The target is N-alpha-acetyltransferase 40 from a yeast of the family Debaryomycetaceae, or possibly one domain of it. The site combines an N-terminal strand, a cluster of phenylalanines and neighbouring helices rich in acidic residues.

Target sequence: MSFSFELDGEKFSEFNEEDFDLMETIAEDLCLNRVTPIDLDEEFEFHCEPSHNIAEEEIFRFIDVIDDNIGHLYLRCKGADWKDDKEDELTEPGLIYIWFTREEELVGFDCFKLCLDDDNKMVLYLYEIHLTEEYQCQHFGGKLIAEFHNLAKKLKDSNHDLYKHLEGTGLTVFTDNLSALNWYENLGYKLTEASPQDKTLRNGKNVKPDYYLMRRPL

Starting 70-residue minibinder: MRLIIYDEDGEVLFDSETNTLADKAATPAFMYSARAFYRKMLPGLSPEDKAALRAIYRDLRRLYRELRAR

A model of the two together, with the target as the first chain:
Amino acid sequence: MSFSFELDGEKFSEFNEEDFDLMETIAEDLCLNRVTPIDLDEEFEFHCEPSHNIAEEEIFRFIDVIDDNIGHLYLRCKGADWKDDKEDELTEPGLIYIWFTREEELVGFDCFKLCLDDDNKMVLYLYEIHLTEEYQCQHFGGKLIAEFHNLAKKLKDSNHDLYKHLEGTGLTVFTDNLSALNWYENLGYKLTEASPQDKTLRNGKNVKPDYYLMRRPL
Amino acid sequence: MRLIIYDEDGEVLFDSETNTLADKAATPAFMYSARAFYRKMLPGLSPEDKAALRAIYRDLRRLYRELRAR
Repeated sequence: MSFSFELDGEKFSEFNEEDFDLMETIAEDLCLNRVTPIDLDEEFEFHCEPSHNIAEEEIFRFIDVIDDNIGHLYLRCKGADWKDDKEDELTEPGLIYIWFTREEELVGFDCFKLCLDDDNKMVLYLYEIHLTEEYQCQHFGGKLIAEFHNLAKKLKDSNHDLYKHLEGTGLTVFTDNLSALNWYENLGYKLTEASPQDKTLRNGKNVKPDYYLMRRPL
Repeated sequence: MRLIIYDEDGEVLFDSETNTLADKAATPAFMYSARAFYRKMLPGLSPEDKAALRAIYRDLRRLYRELRAR
């Protein structure tokens, strides 16, 4: 099926898309058949849903947590419209959410997607991983990312025609988010070939890019 | 600013002026094509036009999610 667009009277012919029905099918399979409920704490409720099943209000709650934790970095690097752009990103086909609640209050979440990275390697790509302030520094983040890595290993080790080709897990990190960068390095993440690189100016000054792209092999 | 999206037969699926979205547009193919258009057009616009297109696209996403929930 093809569509055409008219913007202020100017016509644009059809835009062809990738088969996003496949991406949504993959996300549903991962949530229903591959992800195992994670036991972080007796009082936490586990949730797993593909992005296309997430209510708009829940997406806003996730963005509020991102804003509380690193909104200042997004504002600096992406500008004032970063929340609108994040809304679009966080509703992408194939994106999977895992989150936890305690008494219906959000504890934390991560979201990720099976895709090719910018070096054409098949990865689980970690878009966001966050805990609300009350639940930080209690080792829950380490448990979340460990389960993310375990899922990737399980998918790689399966007989599934697609998932058996996984080469690792990927992510983007702001270069001045030093604690996260150090944390990922200690977990075995390394910069990818496609990553933006530090730049040495003619006066000898070293300038860091806004972000790095990193990958952890399986 | 006004965005109209048509199906392959020329029937209107979305009109930003009336903020109406046809029931048959509640498909992944429609929304992802609209996303591709949005992402392609946005970088070339003035700041004022960017804000307008962002608002239209936000309303389109909301209408789409409402139709899918029925």

All structures and binding effects here are computed predictions, not measurements. Each variant changes a binder residue in the incumbent, the best design so far.

## Position 34

Q: Ala34 only grazes target Phe5. Should I worry that histidine in place of Ala34 might spoil binding?

A: Yes, binding is predicted to worsen, so alanine stays. No reliable pose emerges; the ring may be too bulky for this spot.

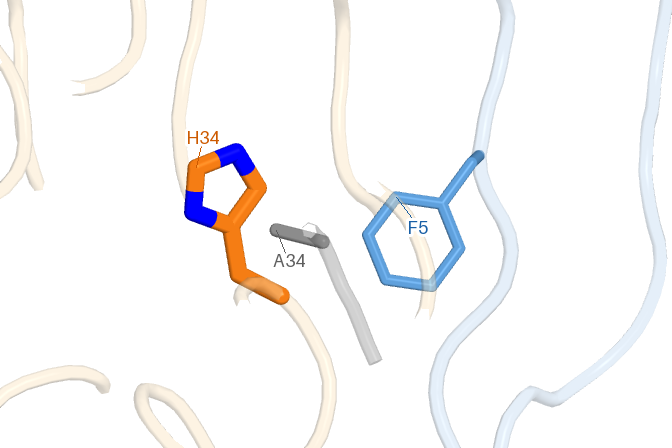
Histidine (orange) in place of Ala34 (gray), with target Phe5 (blue). Only one of the repeated predictions is pictured each time, with dashes for its possible hydrogen bonds; some don't hold up in repeat predictions, and the text doesn't count them.

## Position 39

Q: Arg39 forms salt bridges with target Asp88 and Glu92. With glutamine in place of Arg39, is binding tighter, looser or the same?

A: About the same, as modelled, and the incumbent stands. Glutamine makes no lasting contact, but binder Tyr38 gains a hydrogen bond to target Asp88, which may compensate.

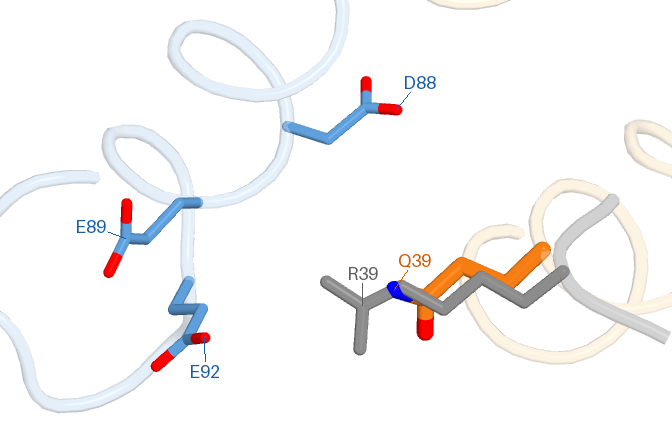
Glutamine in place of Arg39, with target Asp88, Glu89 and Glu92.

## Position 54

Q: Arg54 pairs with target Asp81 and Asp85. Does the variant with tyrosine in place of Arg54 gain or lose affinity?

A: Neither; predicted affinity is about level, and arginine stays. The pose shifts, leaving tyrosine brushing target Asn53. New packing, including binder Met31 against target Leu32, may offset the lost salt bridges.

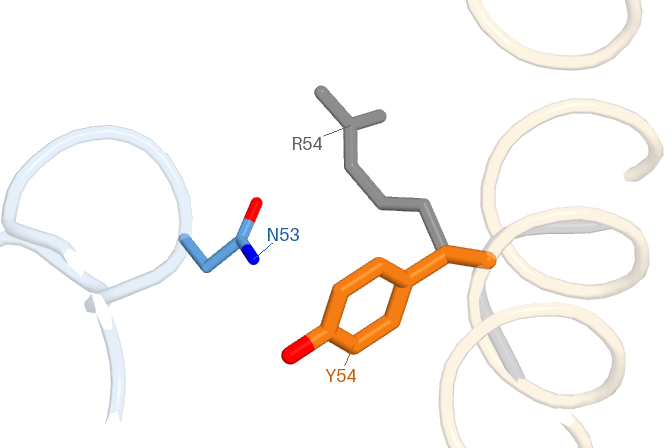
Tyrosine in place of Arg54, with target Asn53 and the old binder overlaid on the new pose.

## Position 6

Q: Tyr6 pairs backbones with target Ser4 and hydrogen-bonds to target Glu6. Would asparagine in place of Tyr6 hurt how the binder sticks?

A: Yes, it is predicted to hurt badly, and the change is dropped. The pose becomes uncertain. Asparagine offers the same backbone groups, so tyrosine's reach or its preference for strands probably matters.

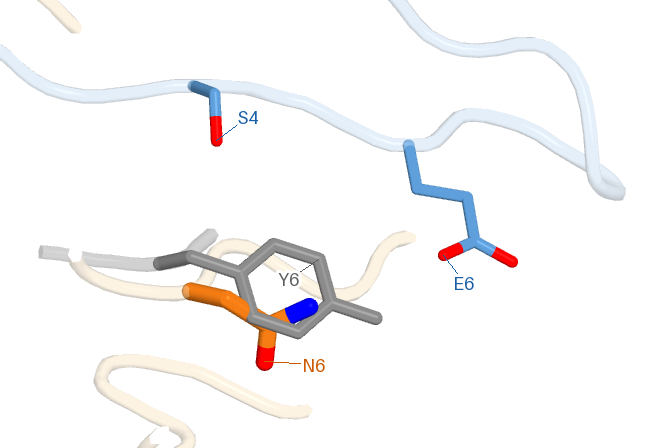
Asparagine in place of Tyr6, overlaid on the earlier pose, with target Ser4 and Glu6.

## Position 38

Q: Tyr38 scarcely reaches target Asp85. Does arginine in place of Tyr38 hurt binding?

A: No, computed binding is essentially unchanged, and tyrosine stays. The arginine forms a salt bridge with target Asp88 while binder Arg35 loses its own, suggesting an even trade.

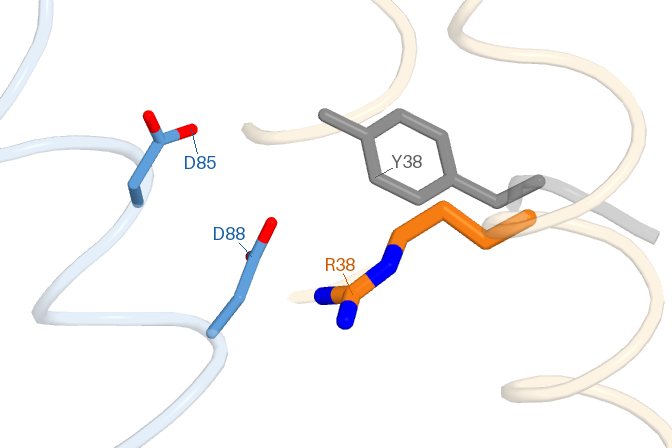
Arginine in place of Tyr38, with target Asp85 and Asp88.

## Position 37

Q: Phe37, on the binder's first helix, nestles among target Phe5, Leu7, Phe12 and Phe15. Does tyrosine in place of Phe37 tighten or loosen the complex?

A: It loosens the modelled complex and is set aside. No dependable pose results, plausibly because the added hydroxyl is costly to bury among nonpolar side chains.

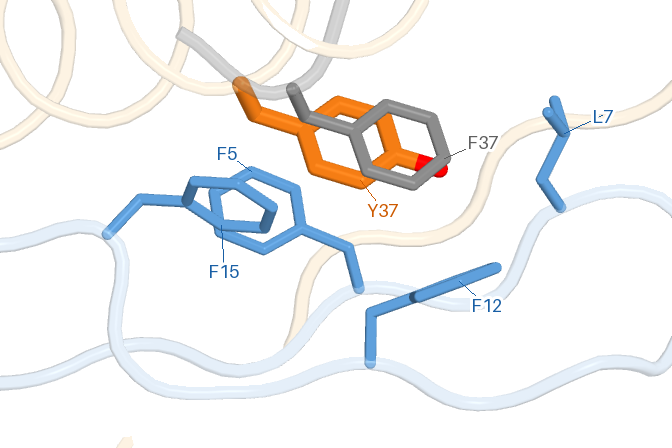
Tyrosine in place of Phe37, with target Phe5, Leu7, Phe12 and Phe15.

## Position 65

Q: Arg65, on the binder's second helix, lies against target Glu56 in a salt bridge. Is histidine in place of Arg65 cause for worry?

A: Yes, predicted binding worsens, so arginine remains. The binder's placement is uncertain, but shorter, mostly neutral histidine is unlikely to preserve that charge pair.

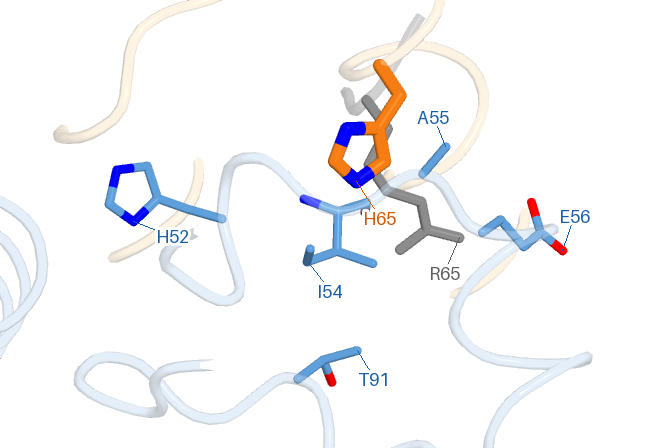
Histidine in place of Arg65, with target His52, Ile54, Ala55, Glu56 and Thr91.

## Position 40

Q: Lys40 rests on target Phe15. What is the verdict on asparagine in place of Lys40: tighter, looser or the same?

A: Much the same, by prediction, and the incumbent holds. Asparagine has no consistent partner, which suggests that lysine's contact is dispensable.

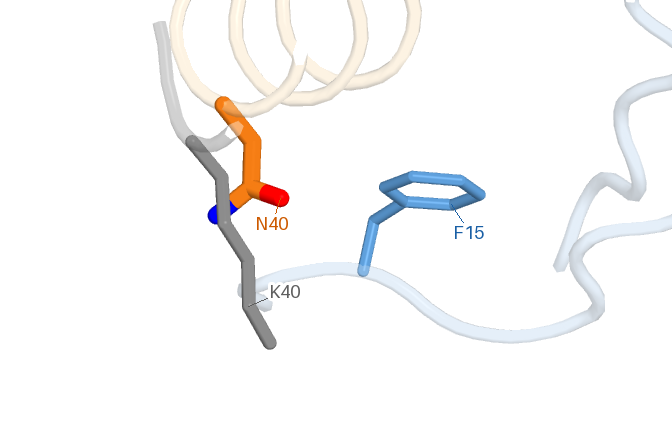
Asparagine in place of Lys40, with target Phe15.

## Position 4

Q: Ile4, in the binder's first strand, pairs backbones with target Glu6 and leans against it. Does phenylalanine in place of Ile4 raise or lower affinity?

A: Neither; expected affinity hardly moves, and isoleucine stays. Phenylalanine keeps both interactions, so the backbone probably matters more here than side-chain shape.

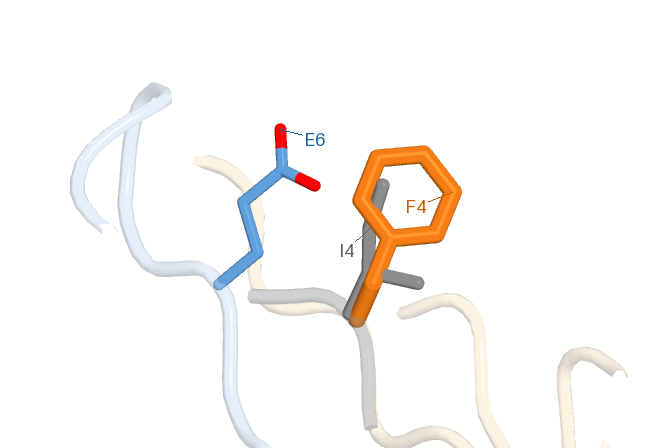
Phenylalanine in place of Ile4, with target Glu6.

## Position 58

Q: Arg58, on the binder's second helix, forms a salt bridge with target Asp84. Would asparagine in place of Arg58 weaken the binder's hold?

A: Yes, it is predicted to, and the change is discarded. No trustworthy pose appears. Asparagine presumably lacks the charge and length to engage this acidic helix.

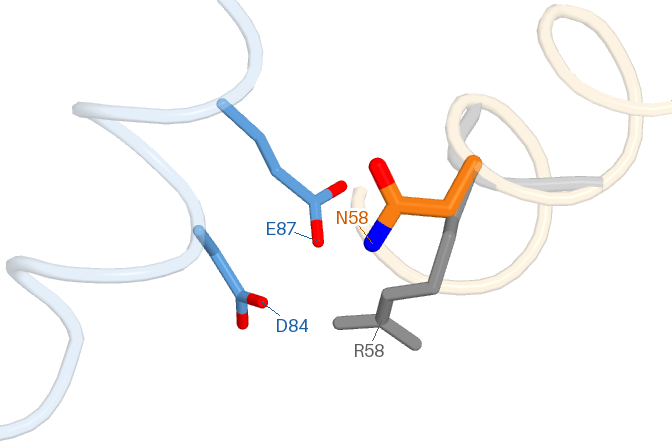
Asparagine in place of Arg58, overlaid on the earlier pose, with target Asp84 and Glu87.

## Position 37 again

Q: Phe37 still sits among target Phe5, Leu7, Phe12 and Phe15. Does valine in place of Phe37 hurt binding?

A: Yes, it severely hurts computed binding, and phenylalanine stays. The pose is unresolved. Valine probably underfills the pocket; taken with tyrosine's result, this suggests a need for both bulk and nonpolar character.

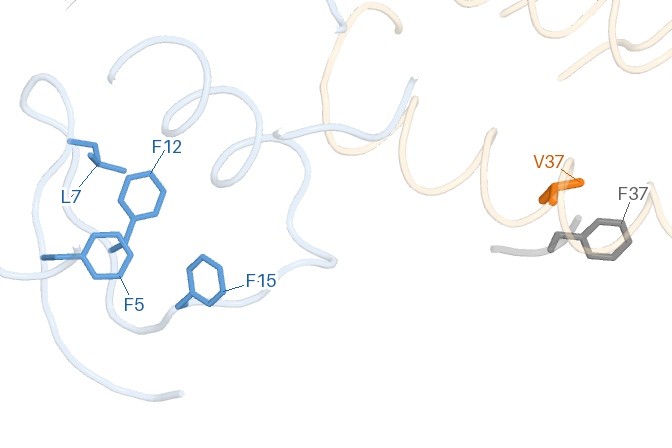
Valine in place of Phe37, with target Phe5, Leu7, Phe12 and Phe15.

## Position 30

Q: Phe30, on the binder's first helix, contacts target Phe3. Does leucine in place of Phe30 tighten or loosen the complex?

A: Neither; the modelled complex is about as tight, and the incumbent remains. Leucine also meets target Phe3, so an aromatic ring seems unnecessary for this hydrophobic contact.

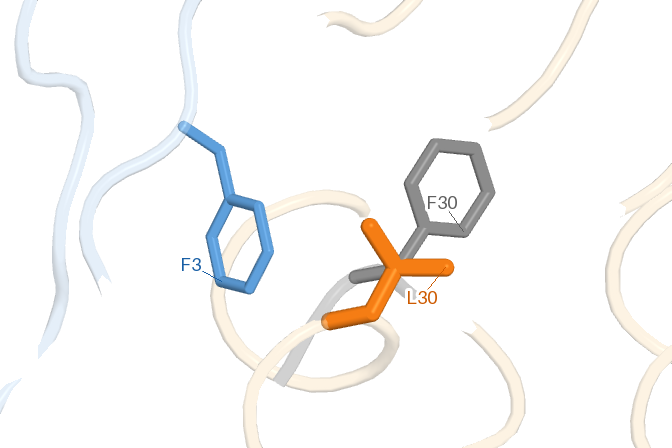
Leucine in place of Phe30, with target Phe3.

## Position 35

Q: Arg35 forms a salt bridge with target Asp88, hydrogen-bonds to target Asp88 and Thr91, and touches target Glu92. Should I worry about tyrosine in place of Arg35?

A: No, it is predicted to enhance binding greatly, and this variant becomes the incumbent. Tyrosine keeps the hydrogen bond to target Asp88's backbone and lies against target Glu92 and Pro93. Binder Tyr38 also engages target Asp88, while binder Arg39 loses its salt bridges. A flat ring may suit this proline-bearing loop better than flexible arginine.

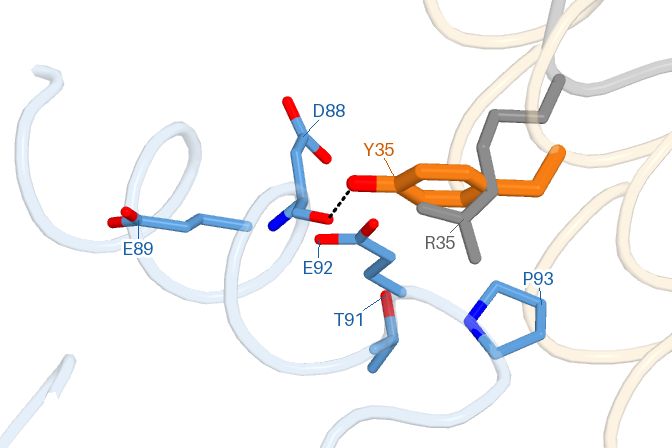
Tyrosine in place of Arg35, with target Asp88, Glu89, Thr91, Glu92 and Pro93.

## Position 52

Q: Ala52, on the binder's second helix, has no regular target contact. With glutamate in place of Ala52, is binding tighter, looser or the same?

A: About the same in the model, so alanine stays. Glutamate finds no partner either, probably because it lies outside the interface.

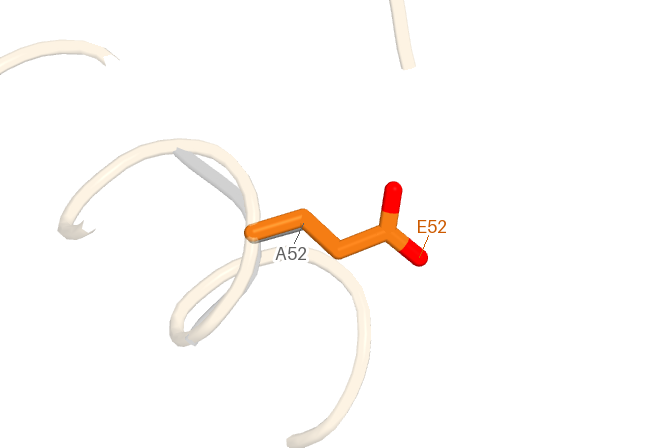
Glutamate in place of Ala52, with no target residue near enough to draw.

## Position 54 again

Q: In the incumbent, Arg54 now forms salt bridges with target Asp84 and Asp88. Does the variant with glutamate in place of Arg54 gain or lose affinity?

A: It loses a great deal of predicted affinity and is rejected. The pose shifts, and glutamate holds no contact. Since neutral tyrosine is tolerated in the starting design, repulsion from the acidic patch is a likelier cause than lost salt bridges alone.

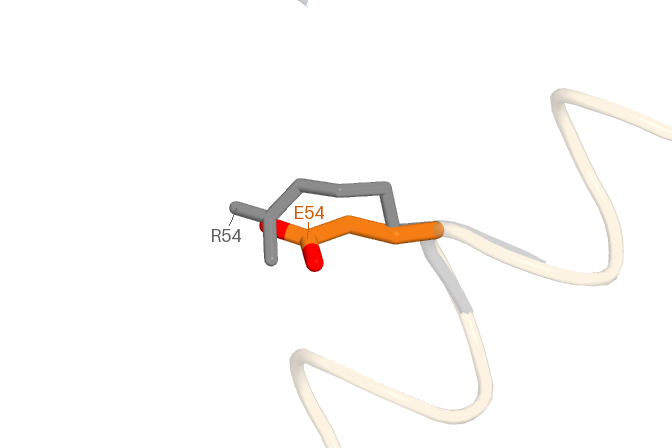
Glutamate in place of Arg54, with the old binder overlaid on the new pose and no target residue near enough to draw.

## Position 1

Q: The binder's Met1 tucks against target Leu7 and Asp8. Would tyrosine in place of Met1 hurt how the binder sticks?

A: Yes, it is predicted to hurt greatly, so methionine stays. There is no reliable pose to explain why; perhaps a rigid ring cannot fit where flexible methionine does.

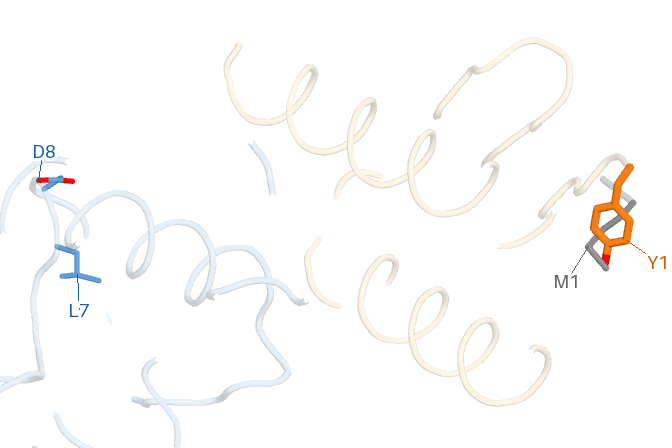
Tyrosine in place of Met1, with target Leu7 and Asp8.

## Position 27

Q: Thr27, in the loop before the binder's first helix, has no persistent target contact. Does arginine in place of Thr27 hurt binding?

A: No, it greatly helps predicted binding, and this variant becomes the incumbent. Arginine lies against target Met1 and Phe3, and binder Pro28 gains contact with target Asp21. The arginine forms no salt bridge, so its reach and packing are the likely benefit.

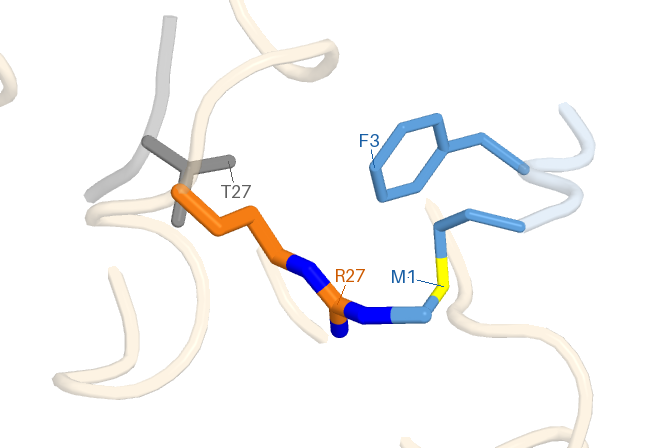
Arginine in place of Thr27, with target Met1 and Phe3.

## What the target wants

The best design overall carries tyrosine in place of Arg35 and arginine in place of Thr27, and is predicted to bind far better than the start.

Final sequence: MRLIIYDEDGEVLFDSETNTLADKAARPAFMYSAYAFYRKMLPGLSPEDKAALRAIYRDLRRLYRELRAR

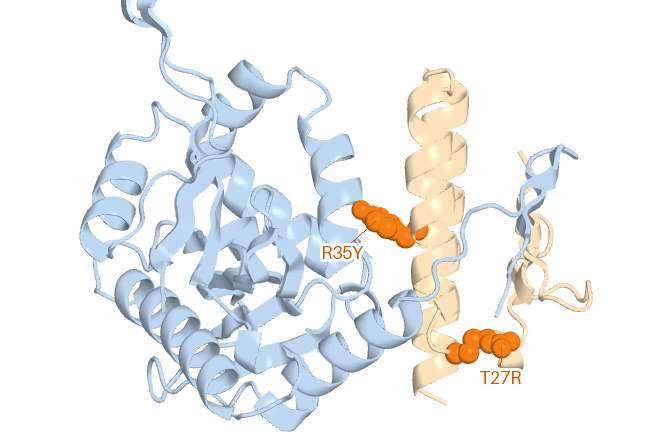
The final complex, with the target pale blue, the binder pale orange, and binder Arg27 and Tyr35 as orange spheres.

The predictions favor a binder strand paired with the target's N-terminal strand, retaining binder Met1 and Tyr6. At position 37 they favor a large nonpolar ring to fill the pocket of target Phe5, Leu7, Phe12 and Phe15. They also favor tyrosine at 35 against target Glu92 and Pro93, a long arginine at 27 reaching the target's N-terminus, and arginines at 58 and 65 facing the acidic helices.

Binder positions 4, 30, 38, 39, 40 and 52 each tolerate the one alternative tried, so not every contact, even a salt bridge, appears essential. The predictions argue against negative charge at 54, a smaller or more polar side chain at 37, added bulk at 1 or 34, and shorter, uncharged replacements at 6, 58 or 65.